# Nanobody substitutions against a HicA family toxin

The target is an addiction module toxin of the HicA family.

Target sequence: MRSREVIQLIEADGWYEVEVKGSHHQFRHPTKKGRVTVPHPKTELPKGTVRSILKQAGLIQTGSVASTSVNGGNQ

Starting nanobody, numbered sequentially along the chain: QVQLVESGGGLVQTGGSLRLSCAASGRTVSDLDMGWFRQAPGKEREFVSSIDKKYGFLFYANSVKGRFTISRDNAKNTVYLQMNSLKAEDTAVYYCAANARDGFLILRRDYYDYWGQGTQVTVSS

Folding the sequences together gives this model.
Amino acid sequence: MRSREVIQLIEADGWYEVEVKGSHHQFRHPTKKGRVTVPHPKTELPKGTVRSILKQAGLIQTGSVASTSVNGGNQ
Amino acid sequence: QVQLVESGGGLVQTGGSLRLSCAASGRTVSDLDMGWFRQAPGKEREFVSSIDKKYGFLFYANSVKGRFTISRDNAKNTVYLQMNSLKAEDTAVYYCAANARDGFLILRRDYYDYWGQGTQVTVSS
Repeated sequence: MRSREVIQLIEADGWYEVEVKGSHHQFRHPTKKGRVTVPHPKTELPKGTVRSILKQAGLIQTGSVASTSVNGGNQ
Repeated sequence: QVQLVESGGGLVQTGGSLRLSCAASGRTVSDLDMGWFRQAPGKEREFVSSIDKKYGFLFYANSVKGRFTISRDNAKNTVYLQMNSLKAEDTAVYYCAANARDGFLILRRDYYDYWGQGTQVTVSS
């Protein structure tokens, strides 16, 4: 997944960029606490990096995922 | 060409549980972004939960996290929404949605090209 696509996804949730430190773009949300950091630009982010960003954004949940035949156990 | 049929809606008391099913045909559910949206009377259709086709991450709206669980059964070509600890505010028509195109705008209603007809969930006190 491209870093631009991850940024577009969190922006759709209301995160907005507030700071850039080197390649690290930092985002805030009007009602969610904390910051989200996205390495950018990158032509491909590792799956674990994408998961970490989306977890920081509060978009995916850890520790309560039901198992499926394809994907429920990948946490 | 994808067809989606929801089932499992009904009337339930506050604190109760329901499981919604979305049976898909025309495409394999693991090749689709699969999602649930809901619409209460007089409100816009809002995101509830989804499974993306690229990574299989499980997305949840803040209002349902910890109470709802999305899952997928590839053998039945079906996606489920397990709804626990139901509240009156969960009353809505629930829609299954799917996207087959490239992209990752999982939270957006206009990202999904295929929709079911909806199933009513009513939570009474």

All structures and outcomes here come from computational prediction, and none has been measured in an experiment.

## CDR3 and the CDR2 strand

What does adding a hydroxyl to the binder's CDR3 with Phe104Tyr do?

Prediction: Phe104Tyr outperforms the starting design in silico and becomes the parent, the design on which further substitutions are made. Either ring rests against target Met1 and Leu9, so the contacts do not explain the gain.

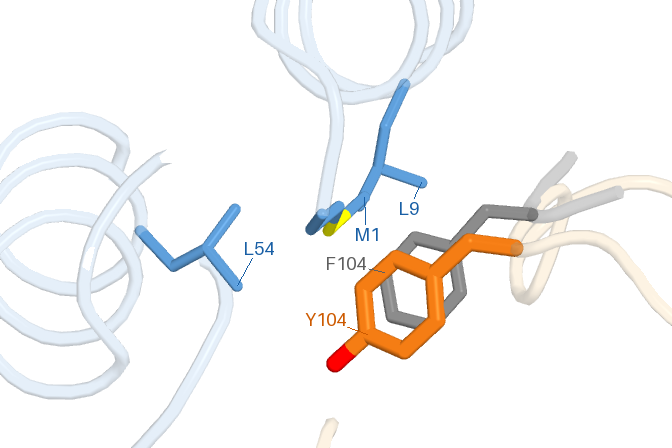
Phe104Tyr, with the old side chain in gray, the new one in orange, and target Met1, Leu9 and Leu54 in blue. Only one of the repeated predictions is pictured each time, with dashes for its possible hydrogen bonds; the description keeps to bonds found in a majority of the models.

How does Leu58Ile, an exchange of isomers in CDR2, fare?

Prediction: Leu58Ile ranks far worse than the parent. Leu58 shares a backbone hydrogen bond with target Gln61, whereas isoleucine only grazes target residues 59 to 61. Binder Lys65 also loses target Gln61, and binder Leu107 loses target Leu59. Branching nearer the backbone may disturb how the chains line up.

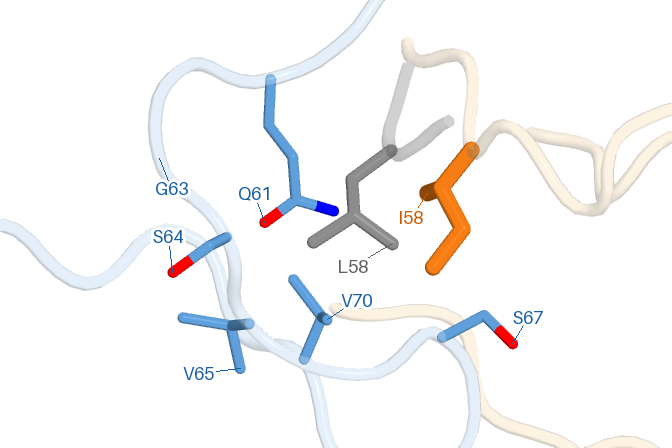
Leu58Ile beside target Gln61, Ser64 and Val65.

What follows from Leu105Asp + Leu107Asp in CDR3?

Prediction: Leu105Asp + Leu107Asp greatly reduces predicted binding, and no reliable complex emerges. Leu105 only brushes target Gln8, but Leu107 lies against target Leu9, Asp13 and Leu59. A carboxylate probably suits neither those leucines nor the acid, though the two substitutions cannot be separated here.

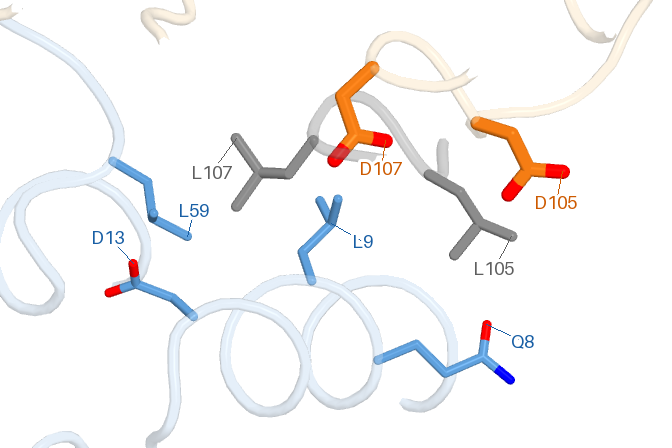
Leu105Asp + Leu107Asp with target Gln8, Leu9, Asp13 and Leu59.

How does the same loop respond to Tyr104Glu + Ile106Pro?

Prediction: Tyr104Glu + Ile106Pro is a much poorer predicted binder, with no dependable placement. A charge replaces the ring covering target Met1 and Leu9, while proline constrains the backbone where Ile106 skims target Leu9. Either could be responsible.

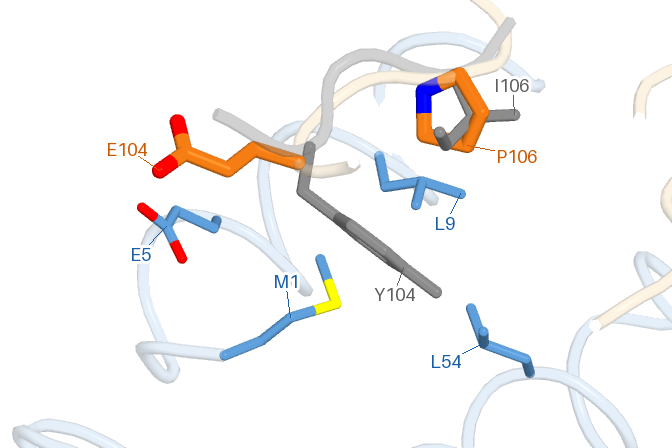
Tyr104Glu + Ile106Pro with target Met1, Glu5, Leu9 and Leu54.

## CDR2, the target's hydrophobic patch and its tail

Where does Phe59Leu + Leu105Pro, spanning CDR2 and CDR3, rank?

Prediction: Phe59Leu + Leu105Pro ranks worse. Binder Phe59 reaches target Leu9, Leu54, Leu59 and Ile60, of which the smaller leucine keeps only Leu9 and Leu59. Pro105 settles against target Gln8, but the binder shifts and its Phe57 loses target Ile60. Thinner packing or a stiffer loop could explain the decline.

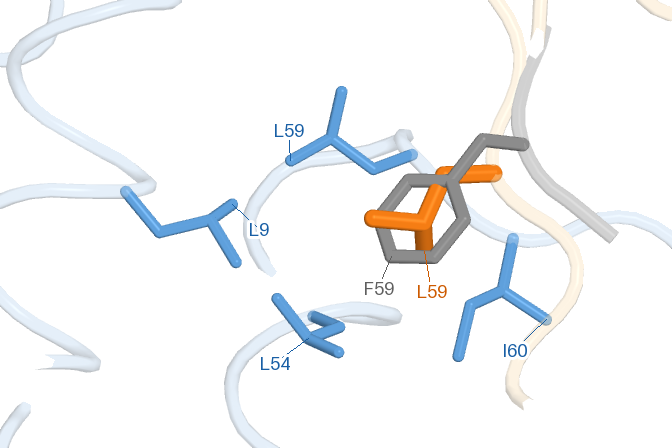
Phe59Leu with target Leu9, Leu54, Leu59 and Ile60.

What is the effect of Tyr55Asp + Gly56Val in CDR2?

Prediction: Tyr55Asp + Gly56Val underperforms by a wide margin in silico. Tyr55 hydrogen-bonds to the backbone of target Met1 and lies against target Met1, Lys47 and Val50. Aspartate keeps only Lys47, adding a backbone hydrogen bond there, as the binder shifts. Valine, like glycine, hardly meets the target's tail, but it may strain the loop.

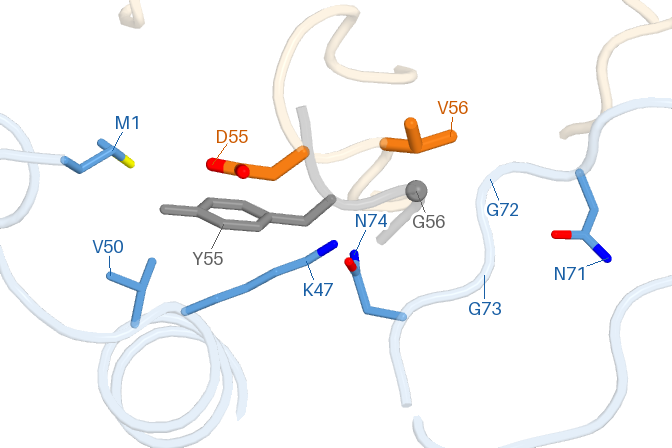
Tyr55Asp + Gly56Val with target Met1, Lys47, Val50 and Asn71 to Asn74.

What happens when Phe59Met replaces a CDR2 ring with a flexible chain?

Prediction: Phe59Met leaves predicted binding essentially unchanged, and the parent is kept. Methionine retains target Leu54 and Leu59 but gives up Leu9 and Ile60. The binder moves, losing the backbone bond from its Leu58 to target Gln61. New packing of binder Leu105 on target Gln8 and binder Leu107 on target Ala12 may compensate.

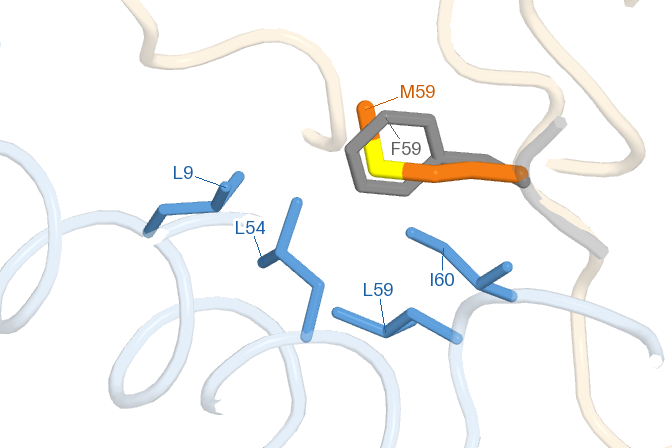
Phe59Met with target Leu9, Leu54, Leu59 and Ile60.

How does Tyr55Ala + Gly56Lys compare with the parent?

Prediction: Tyr55Ala + Gly56Lys ranks far worse and cannot be placed with confidence. Alanine lacks the ring and hydroxyl that engage target Met1, and lysine adds bulk and charge near target Val65. Both variants at Tyr55 also replace Gly56, so the tyrosine's own contribution remains uncertain.

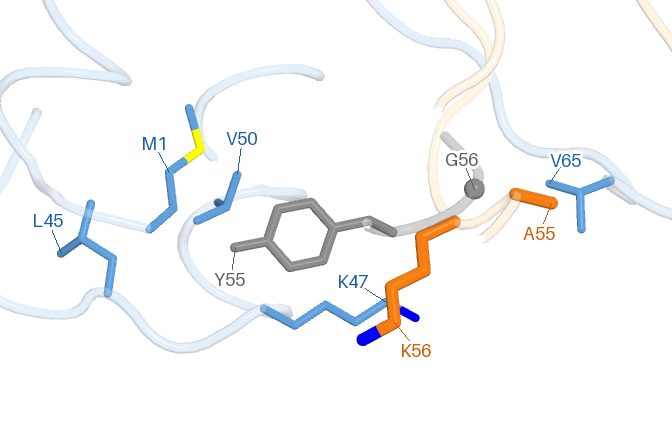
Tyr55Ala + Gly56Lys laid onto the parent's pose, with target Met1, Lys47, Val50 and Val65.

What does an unbranched side chain, Leu58Met, do in CDR2?

Prediction: Leu58Met reduces predicted binding. Contact with target Ser64 replaces the backbone bond to target Gln61, and binder Lys54 leaves target Met1, although CDR3 gains contacts with target Gln8 and Ala12. Together with the isoleucine result, this suggests that shape matters here beyond hydrophobicity.

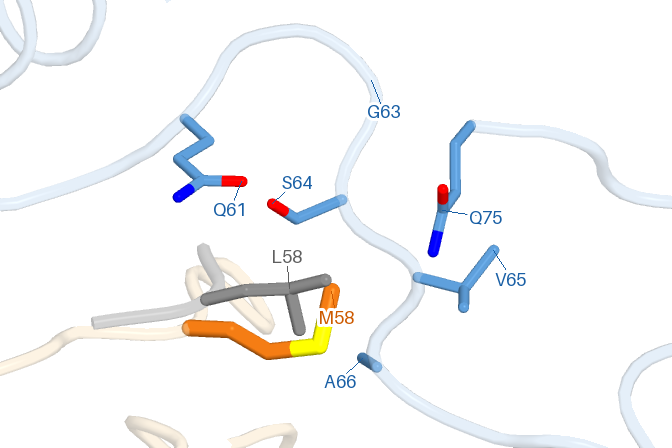
Leu58Met with target Gln61, Ser64 and Val65.

And a charge at the same position, Leu58Asp?

Prediction: Leu58Asp is a far poorer predicted binder. Aspartate touches and hydrogen-bonds to target Ser64, but the binder shifts and the backbone bond to target Gln61 disappears. The new bond may not repay the cost of stripping water from a carboxylate.

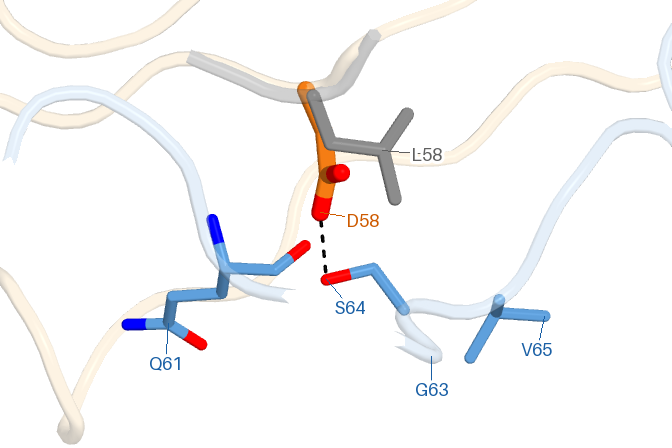
Leu58Asp with target Gln61, Gly63, Ser64 and Val65.

How does the neighbouring substitution Phe57Glu fare?

Prediction: With Phe57Glu, predicted binding is sharply reduced and the binder has no reliable position. Phe57 sits among target Lys47, Arg51, Leu54 and Ile60. The positive charges might seem to invite an acid, but their long carbon chains probably form part of a nonpolar seat for the ring.

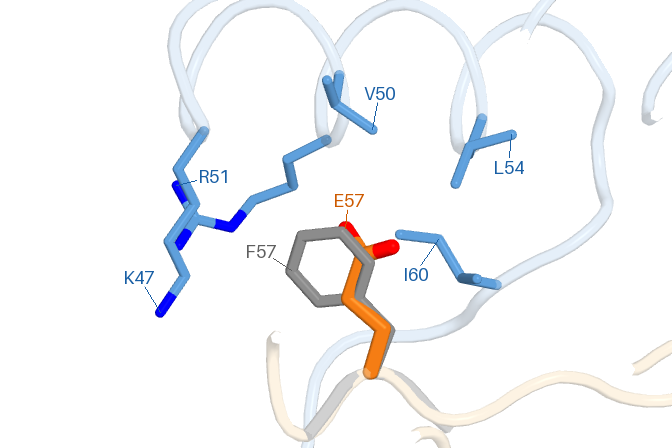
Phe57Glu laid onto the parent's pose, with target Lys47, Val50, Arg51, Leu54 and Ile60.

What comes of Leu58Met + Tyr104Phe, which restores the original CDR3?

Prediction: Leu58Met + Tyr104Phe underperforms in silico. In a shifted pose, Met58 meets target Val65 without the backbone bond to target Gln61, while Phe104 keeps target Met1 and Leu9. The result agrees with the separate comparisons at these two positions.

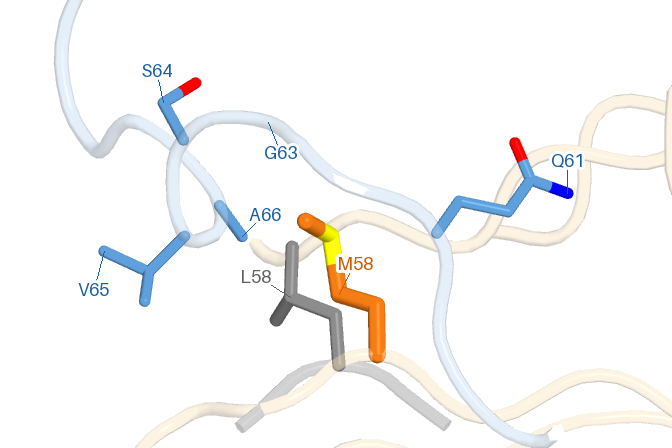
Leu58Met in this double variant, with target Gln61, Ser64 and Val65.

Where does the CDR2 pair Ile51Trp + Phe57Lys rank?

Prediction: Ile51Trp + Phe57Lys ranks far worse, yielding no trustworthy complex. Lysine replaces the ring with a positive charge near target Lys47 and Arg51. Ile51 scarcely reaches target Val65, and tryptophan there could crowd the nanobody itself. Either change may account for the loss.

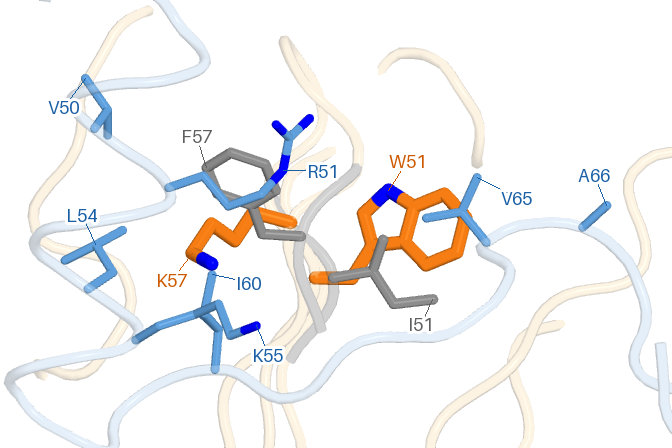
Ile51Trp + Phe57Lys laid onto the parent's pose, with target Arg51, Leu54, Ile60 and Val65.

## CDR3 along the target's first helix

What does removing a CDR3 charge with Arg108Leu do?

Prediction: Arg108Leu improves predicted binding and gives the new parent. Arginine has no consistent partner, whereas leucine rests on target Ala12, whose methyl group plausibly suits a nonpolar neighbour. Binder Tyr104 also trades target Leu9 for Glu5 and Gln8, hydrogen-bonding to the latter, while binder Lys54 loses target Met1. Part of the gain may therefore be indirect.

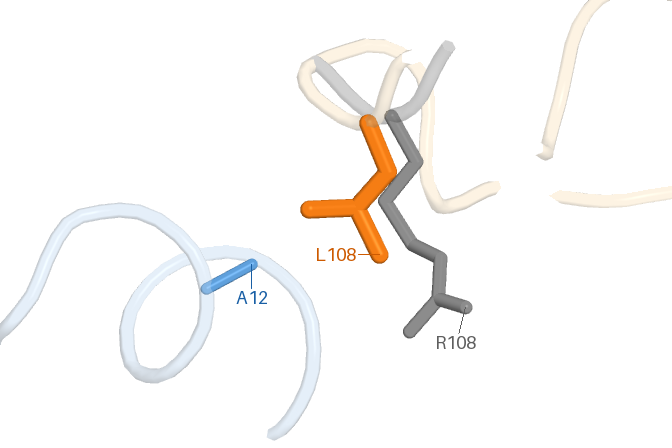
Arg108Leu beside target Ala12.

How does a small polar residue next door, Leu107Ser, fare?

Prediction: Leu107Ser is a much poorer predicted binder, and its placement is uncertain. Serine is probably too short and polar to replace leucine against target Leu9, Asp13 and Leu59. This single substitution isolates the importance of Leu107, which the earlier aspartate pair could not.

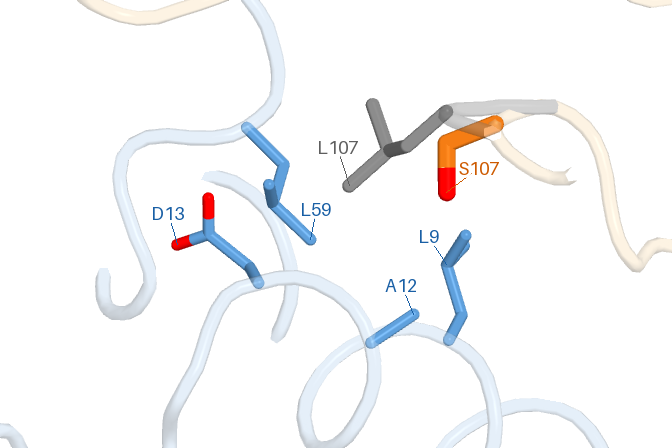
Leu107Ser with target Leu9, Ala12, Asp13 and Leu59.

## The CDR2 rings and their CDR3 neighbours

What is the effect of Phe59Tyr + Leu105Met?

Prediction: Phe59Tyr + Leu105Met outperforms the parent in silico and takes its place. Tyr59 keeps target Leu54, Leu59 and Ile60 but releases Leu9. Met105 picks up that target residue while retaining target Gln8, and binder Leu108 loses target Ala12. The two new side chains may share the hydrophobic surface more effectively, but neither can be credited alone.

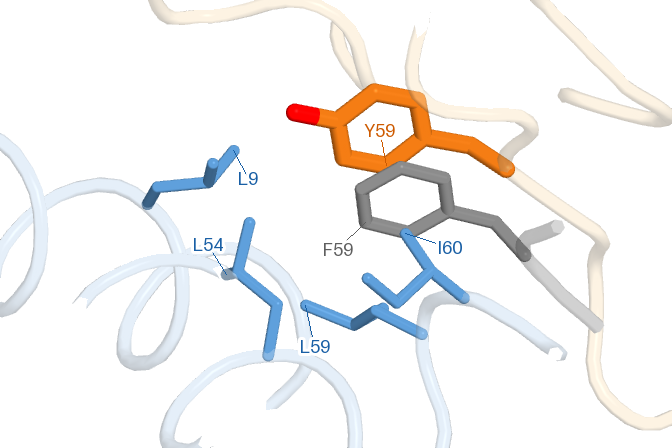
Phe59Tyr with target Leu9, Leu54, Leu59 and Ile60.

What does a larger ring, Phe57Trp, do?

Prediction: Phe57Trp ranks worse. Tryptophan meets the same target residues as phenylalanine: Lys47, Val50, Arg51, Leu54 and Ile60. Binder Leu108 regains target Ala12, but binder Tyr55 loses its hydrogen bond to the backbone of target Met1. The extra bulk may nudge the loop out of position.

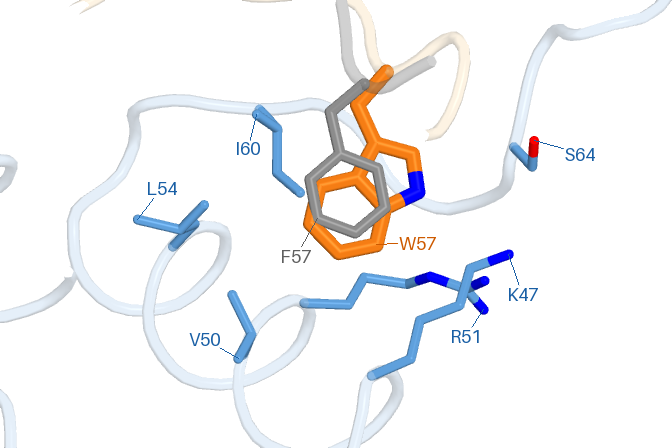
Phe57Trp with target Lys47, Val50, Arg51, Leu54 and Ile60.

How does Phe57Tyr + Tyr104Asp compare?

Prediction: Phe57Tyr + Tyr104Asp greatly reduces predicted binding, leaving no well-defined complex. One substitution brings a hydroxyl to the largely nonpolar site around target Val50 and Leu54. The other swaps the ring against target Met1, Glu5 and Gln8 for an acid that Glu5 could repel. Their separate effects are unknown.

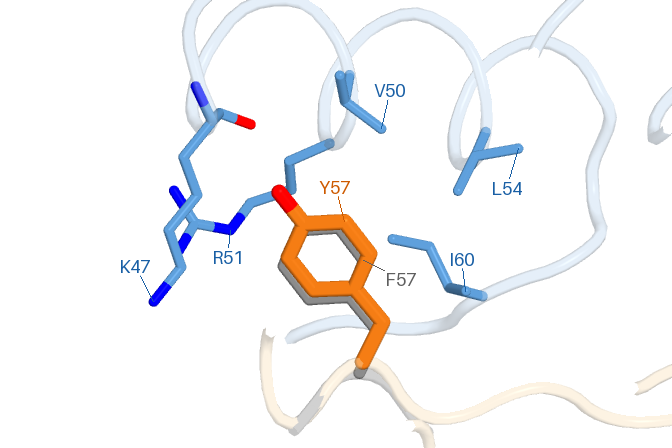
Phe57Tyr laid onto the parent's pose, with target Lys47, Val50, Arg51, Leu54 and Ile60.

## The whole interface

The best design carries Phe59Tyr + Phe104Tyr + Leu105Met + Arg108Leu. It ranks far better than the start, and its interface is predicted with confidence.

Final sequence: QVQLVESGGGLVQTGGSLRLSCAASGRTVSDLDMGWFRQAPGKEREFVSSIDKKYGFLYYANSVKGRFTISRDNAKNTVYLQMNSLKAEDTAVYYCAANARDGYMILLRDYYDYWGQGTQVTVSS

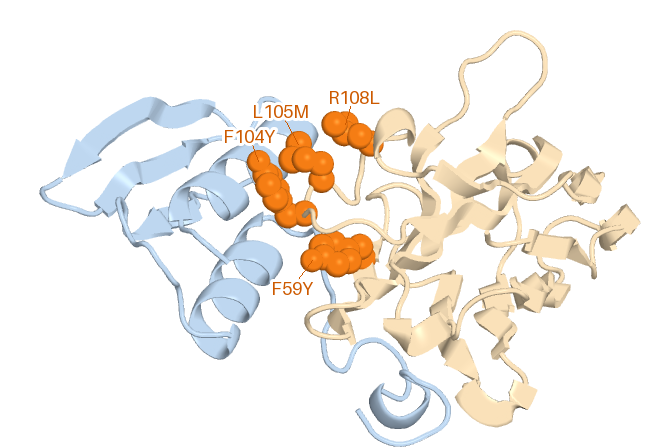
The final complex, with the target in pale blue, the binder in pale orange and the side chains that differ from the start as orange spheres.

The predictions favor a binder that covers the target's nonpolar surface with well-fitted aromatic and aliphatic side chains. In CDR2, that means Tyr55 by target Met1, phenylalanine at 57 against the helix bearing target Val50 and Leu54, and a ring at 59 over target Leu54, Leu59 and Ile60, although methionine is tolerated there. Leucine is preferred at 58. Framework Tyr60 and Lys65 add hydrogen bonds to the target's backbone, though neither is varied.

In CDR3, the predictions favor tyrosine at 104 near target Met1, Glu5 and Gln8, leucine at 107 against target Leu9, Asp13 and Leu59, and leucine over arginine at 108. Methionine at 105 is supported only together with Tyr59.

They argue against charged or small polar residues at the hydrophobic contacts, especially binder positions 57 and 107, even when an opposite charge lies nearby. They also disfavor tryptophan at 57, changes to Leu58 as mild as isoleucine, and replacing Tyr55 and Gly56 together.